# Designing a minibinder for a FliM/FliN switch protein

The target is a FliM/FliN family flagellar motor switch protein from a Rhodobiaceae bacterium.

Target sequence: MSLVGSVQVDLAVHLGSTEMPVHQLLRMGRGAVIELESAKNEIFTLFANDMPVAKGEVMVEGERIRLRVVEMLHKPPEMR

Starting binder sequence: SPNEVEMEALPVFDPRPIRVSHVLRGRMPAGRSLEGLTVVAPNNNRVDDDARRRLLRQFLEHPELVVEATGDRELVERWVREARRRLAEIDR

Here is the predicted structure of the unmutated complex.
């Protein structure tokens, strides 16, 4: 599919977060590692254009993370 | 595979509360179905220059929120100056 003439949707999955003092952010060099405080669960929410649209099961396979959509959320974003 | 979407993994700065999140991000055509879709991304928490630039710019977008979170305007003003210096170094 060509990107020319296509409307694109921005996808996001939030895997976790950690507190980050700003002075640590400022001193961060190339290749720094950020450790995350994750919930350690297998189900995450997929967002489309900042709206939650699906749930997915996360599996870690070596150097890759895979999230497979297993549930669509009931309410379409455009319909109320 | 036709049911896969490649996504990048990147850190994102949030001033309220001051946190960094690990986020997968990607794009797909609007008409594509999400049913049965698999998102694929690198399992890598290392920060490259693009991520460093993004984090610094996100901090700089709303320094007033960081002042609110820390209660120390003079300190945040020093951090703003340092962040701008770091961005200039990365962009060279």
């Amino acid at each position: 599919m060509s990107l020319v003439g296509s409307v694109q949707v921005d996808l996001a999955v939030h895997l976790g977060s950690t507190e980050m003092p700003v002075h640590q952010l400022l001193r961060m060099g190339r290749g720094a590692v950020i450790e995350l405080e994750s919930a350690k669960n297998e189900i995450f929410t997929l967002f489309a254009n900042d709206m939650p649209v699906a749930k997915g099961e996360v599996m870690v396979e070596g150097e890759r993370i895979r999230l497979r959509v297993v549930e669509m959320l009931h309410k379409p974003p455009e319909m109320r | 595979s036709p049911n896969e979407v490649e996504m990048e993994a990147l850190p994102v700065f949030d001033p309220r509360p001051i946190r960094v999140s690990h986020v997968l991000r990607g794009r797909m055509p609007a008409g594509r179905s999400l049913e049965g879709l698999t998102v694929v991304a690198p399992n890598n928490n290392r920060v490259d220059d693009d991520a460093r630039r993004r984090l610094l710019r996100q901090f700089l977008e709303h320094p007033e929120l960081v002042v609110e979170a820390t209660g120390d305007r003079e300190l945040v003003e020093r951090w703003v100056r340092e962040a701008r210096r770091r961005l200039a170094e990365i962009d060279r």

All structures and binding effects described here are computed, and none has been measured.

## The binder's loops and paired strands

What happens when the binder swaps R to Y at position 46 and F to H at position 59? Loop residue R46 grazes target G31, A32 and V33, while helical F59 rests on target V22.

Result: The predicted effect is strongly negative. Y46 meets target V33 and hydrogen-bonds to E35, but H59 leaves target V22 and only brushes L25. Losing that hydrophobic contact may matter, though the swaps cannot be judged separately.

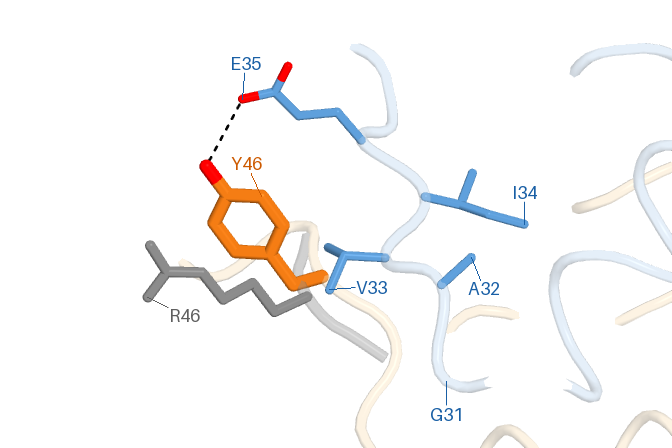
R to Y at position 46 beside target G31 to E35, with the old side chain gray, the new one orange and target residues blue. Only one of the repeated predictions is pictured each time, with dashes for its possible hydrogen bonds; the text goes by what most predictions agree on, which may be fewer bonds.

Does L to H at position 24 help? This strand residue pairs its backbone with target V13 and packs against V13 and L15.

Result: The candidate underperforms in silico. H24 keeps the backbone bond and the L15 contact but stops packing on V13. A polar ring probably suits this greasy patch less well than leucine.

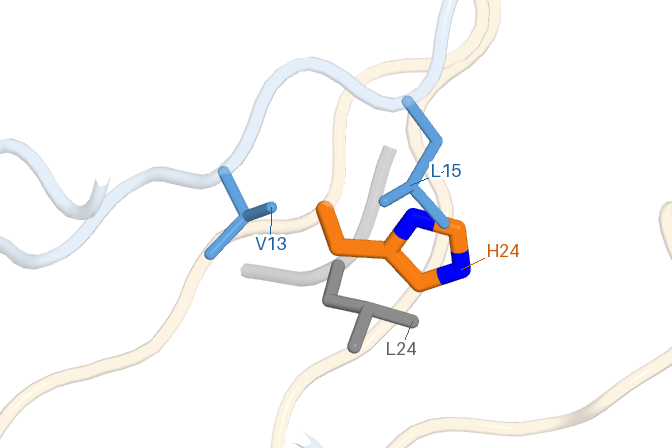
L to H at position 24, with target V13 and L15.

How do T to V at position 38 and N to D at position 45 fare together? Strand residue T38 lies against target R66, and loop residue N45 hydrogen-bonds to the backbone of target I34.

Result: The pair outperforms the start in silico and becomes the best design so far. V38 touches both target R66 and R68, perhaps favoring their nonpolar stems. D45 keeps only the backbone-to-backbone bond with target I34 and adds packing on V33. This candidate alone cannot apportion the credit.

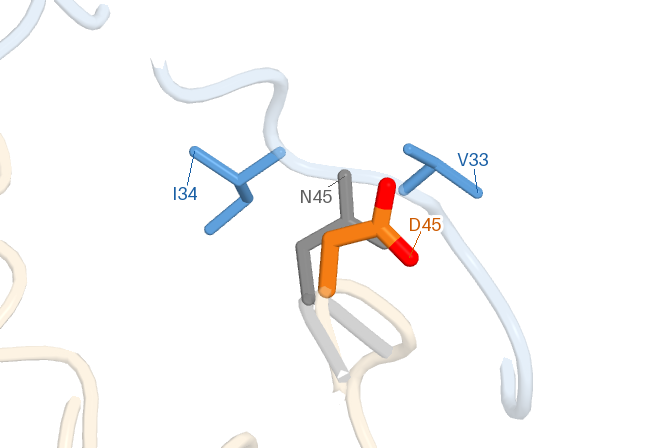
N to D at position 45, with target V33 and I34.

What about E to F at position 35, a loop site that leans on target M72?

Result: The predicted effect is negative. F35 keeps target M72 and also reaches V70, so the contacts do not explain the decline.

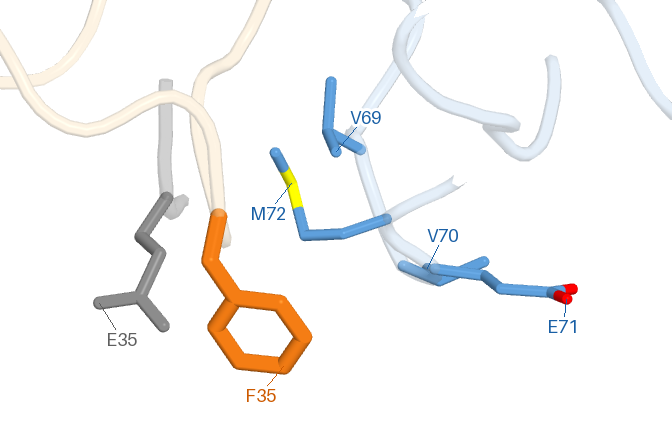
E to F at position 35, with target V69 to M72.

What does H to V at position 22 do? Binder H22 pairs its backbone with target L15 and G16 and packs against I34 and L36.

Result: The predicted effect is neutral, and the swap is not kept. The new valine preserves the pairing and touches target L36 but not I34. The backbone may be doing most of the work.

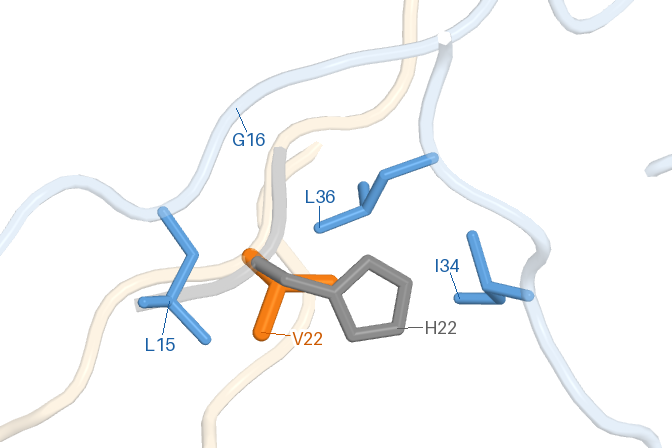
H to V at position 22, with target L15, G16, I34 and L36.

## The target's short helix and the strand before it

How does the binder respond to A to W at position 83, where a helical alanine just reaches target L26?

Result: It underperforms in silico. W83 spreads over target V22, L25 and L26, but binder L55 loses target L25 and binder D45 loses its backbone bond to target I34. The bulky ring may disturb neighboring contacts.

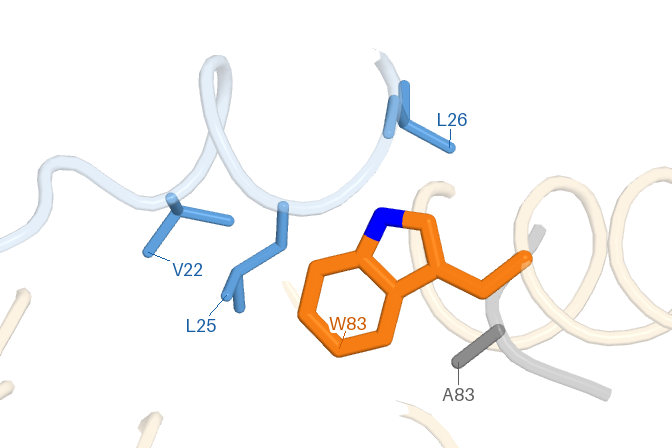
A to W at position 83, with target V22, L25 and L26.

What follows from I to Q at position 18, a loop residue resting on target V22?

Result: The predicted effect is positive, making this the best design so far. Q18 still touches target V22, adds packing on P21, pairs its backbone with M20 and hydrogen-bonds to the V22 backbone. Its amide probably satisfies an exposed backbone group at the start of the target helix, which isoleucine cannot do.

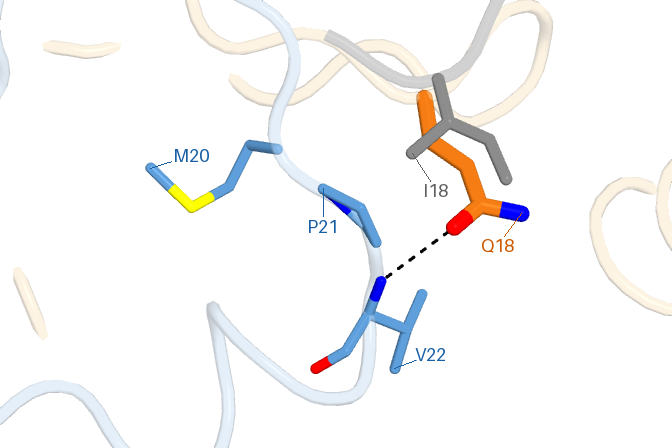
I to Q at position 18, with target M20, P21 and V22.

With Q18 in place, what does H to V at position 22 do? The histidine now packs only on target L36, while still pairing with L15 and G16.

Result: This time the swap outperforms in silico and joins the best design so far. Its contacts are unchanged, so they do not explain the gain. Valine's preference for strands may help, but the earlier tie suggests that any benefit depends on the surrounding design.

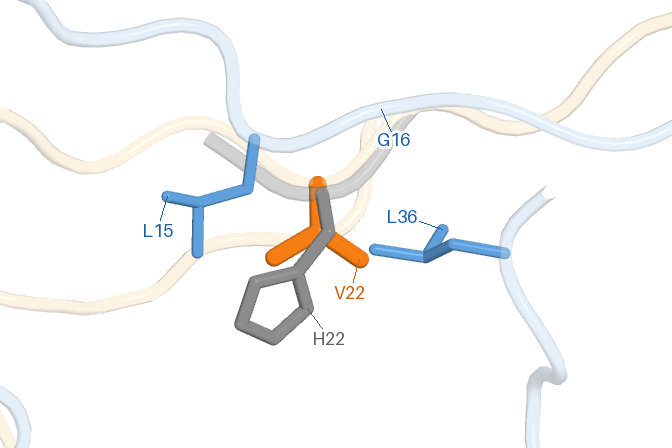
H to V at position 22, with target L15, G16 and L36.

Does E to L at position 82 matter, given that this helical glutamate lies against target L26?

Result: The candidate ties in silico and is set aside. L82 touches the same target residue, and its greater hydrophobicity brings no evident benefit.

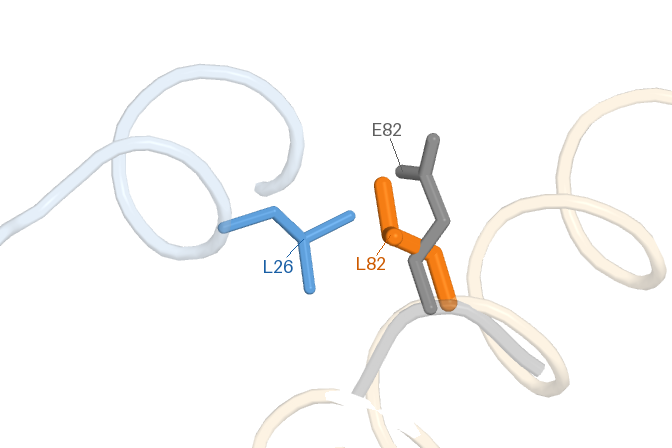
E to L at position 82, with target L26.

## Strand pairing and charged contacts

What comes of G to Y at position 26, where the binder's strand pairs its backbone with target L11?

Result: The predicted effect is severely negative, and no reliable bound arrangement emerges. A large ring may not fit where glycine lets the chains approach closely.

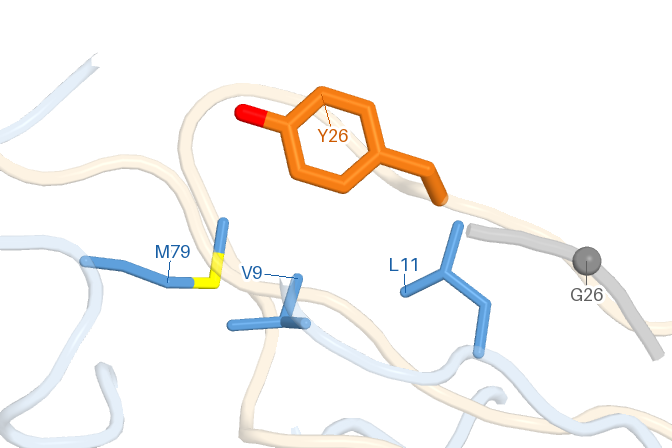
G to Y at position 26, laid onto the earlier design's pose, with target V9, L11 and M79.

How about R to K at position 52? This helical arginine hydrogen-bonds to the backbone of target M28, touches G29 and sits near the like-charged R30.

Result: The prediction is essentially unchanged, so R52 stays. K52 keeps the hydrogen bond while losing the contact with target G29 and the closeness to R30. Either long, basic side chain seems adequate.

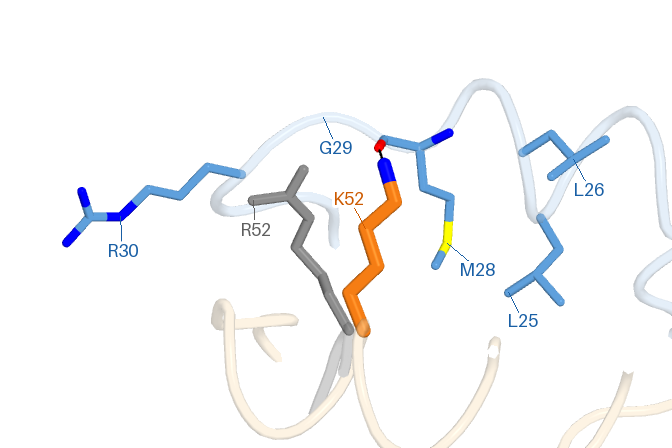
R to K at position 52, with target L25, L26, M28, G29 and R30.

What if F to N at position 13 accompanies G to A at position 26? Strand residue F13 covers target V22 and L25, and G26 pairs with target L11.

Result: The candidate underperforms by a wide margin in silico, and its placement on the target is uncertain. Lost hydrophobic cover, crowding at position 26, or both could be responsible.

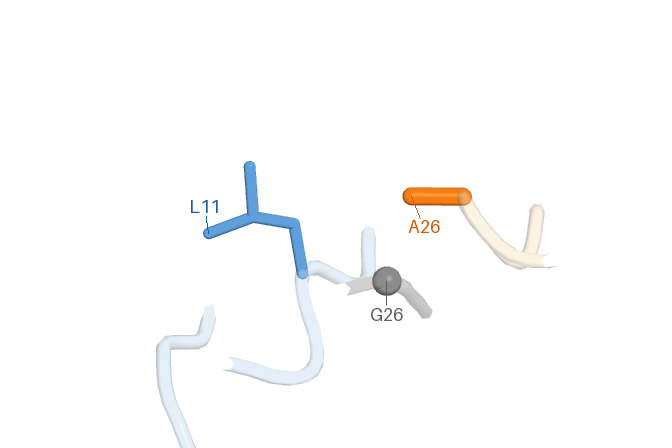
G to A at position 26, with target L11.

How do E to G at position 6 and P to L at position 42 combine? Both are strand sites: E6 forms a salt bridge with target R64, and P42 skims target E63, R64 and I65.

Result: A large negative effect is predicted, with no dependable model of the complex. Glycine cannot form the salt bridge, and replacing proline may alter the backbone, but neither swap is tested alone.

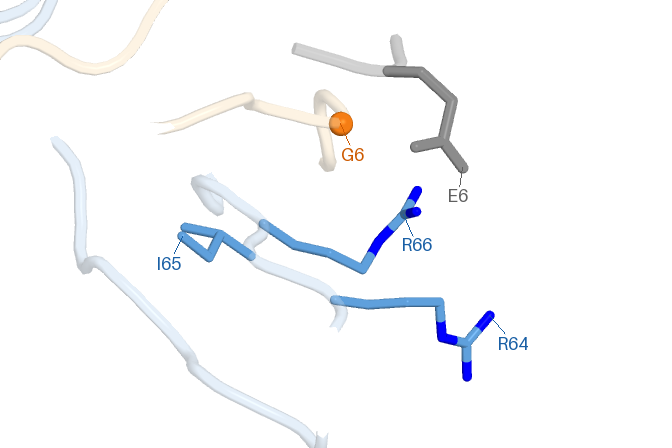
E to G at position 6, with target R64, I65 and R66.

What is the effect of R to D at position 27? This strand arginine packs on target Q8 and forms a salt bridge with D10.

Result: The candidate falls far behind in silico and cannot be placed on the target with confidence. Aspartate would face another acid, probably turning attraction into repulsion.

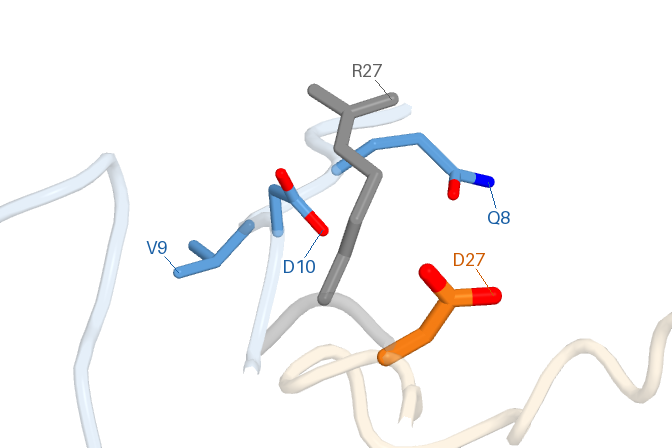
R to D at position 27, with target Q8, V9 and D10.

## Side chains on the helix, loop and long strand

What does E to A at position 82 change, where glutamate touches target L26?

Result: The predicted effect is negligible, and E82 remains. Alanine still reaches target L26. Since leucine also ties, this site appears indifferent to these changes in size and charge.

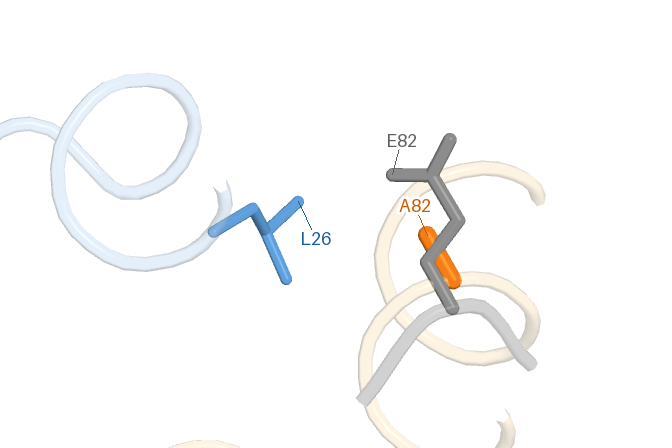
E to A at position 82, with target L26.

What about D to N at position 45, restoring the original residue where the loop pairs with target I34?

Result: The two designs are level in silico, so D45 stays. N45 keeps the backbone bond and touches target V33. This suggests that V38 supplied the earlier joint gain, although the binder has changed since then.

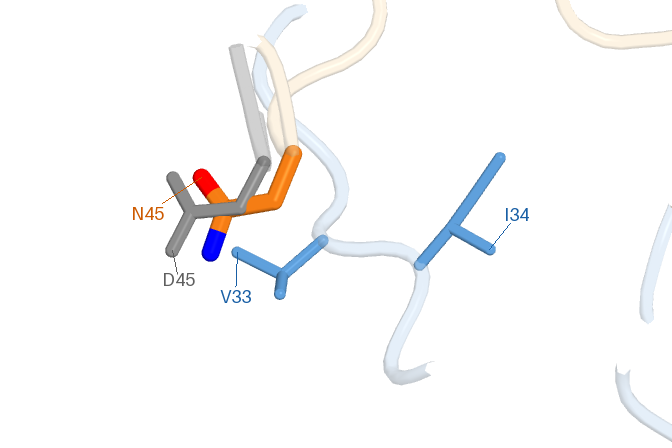
D to N at position 45, with target V33 and I34.

How does M to F at position 28 fare? This strand methionine pairs with target V9 and packs on L11.

Result: The predicted effect is neutral, and the swap is dropped. F28 keeps both contacts and reaches target M79, while binder L34 replaces binder V5 against target L11. The packing seems rearranged without being improved.

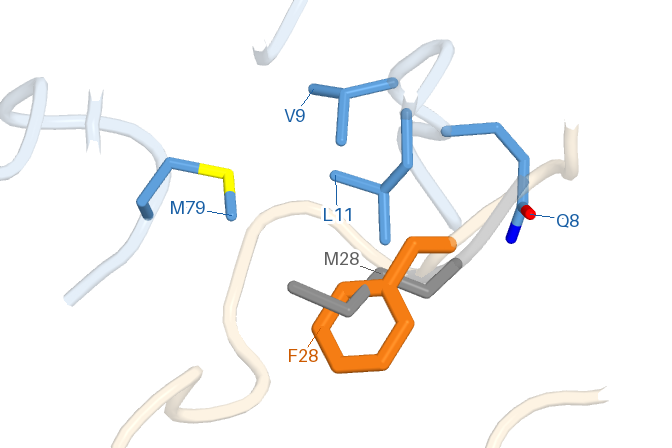
M to F at position 28, with target Q8, V9, L11 and M79.

Does S to A at position 21 make a difference? This strand serine makes only glancing contact with target G16 and S17.

Result: No real change is predicted, so S21 stays. Alanine is equally peripheral, suggesting that the hydroxyl contributes little.

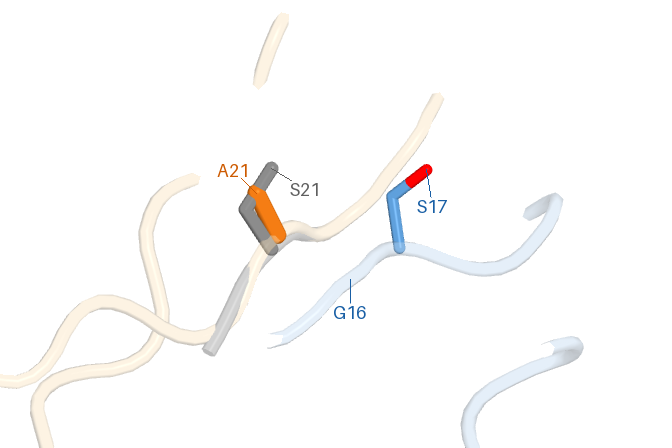
S to A at position 21, with target G16 and S17.

## The whole interface

The best design overall carries I to Q at position 18, H to V at position 22, T to V at position 38 and N to D at position 45. It far outperforms the start in silico, with a confidently modelled interface.

Final binder sequence: SPNEVEMEALPVFDPRPQRVSVVLRGRMPAGRSLEGLVVVAPNNDRVDDDARRRLLRQFLEHPELVVEATGDRELVERWVREARRRLAEIDR

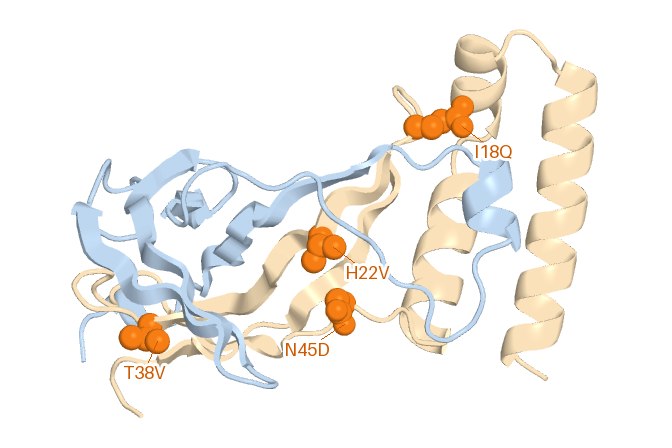
The final complex, with the target pale blue, the binder pale orange and side chains that differ from the start as orange spheres.

The predictions favor a binder that pairs its backbone with the target along two stretches: binder positions 18 to 30 against target V7 to M20, and binder positions 37 to 43 against target E63 to V69. On the first, they favor glutamine at 18 for hydrogen bonding, valine at 22, hydrophobic leucine at 24, glycine at 26 and a positive charge at 27 facing target D10. On the second, valine at 38 appears to suit target R66 and R68.

They also support retaining binder F13 and F59 over the target's hydrophobic helix, along with E6 opposite target R64 and P42, though these four were changed only in paired swaps. Binder positions 21, 28, 45, 52 and 82 tolerate the alternatives tried. The predictions argue against histidine at 24, an acid at 27, and bulky aromatics at 26, 35 or 83, even where a ring adds contacts.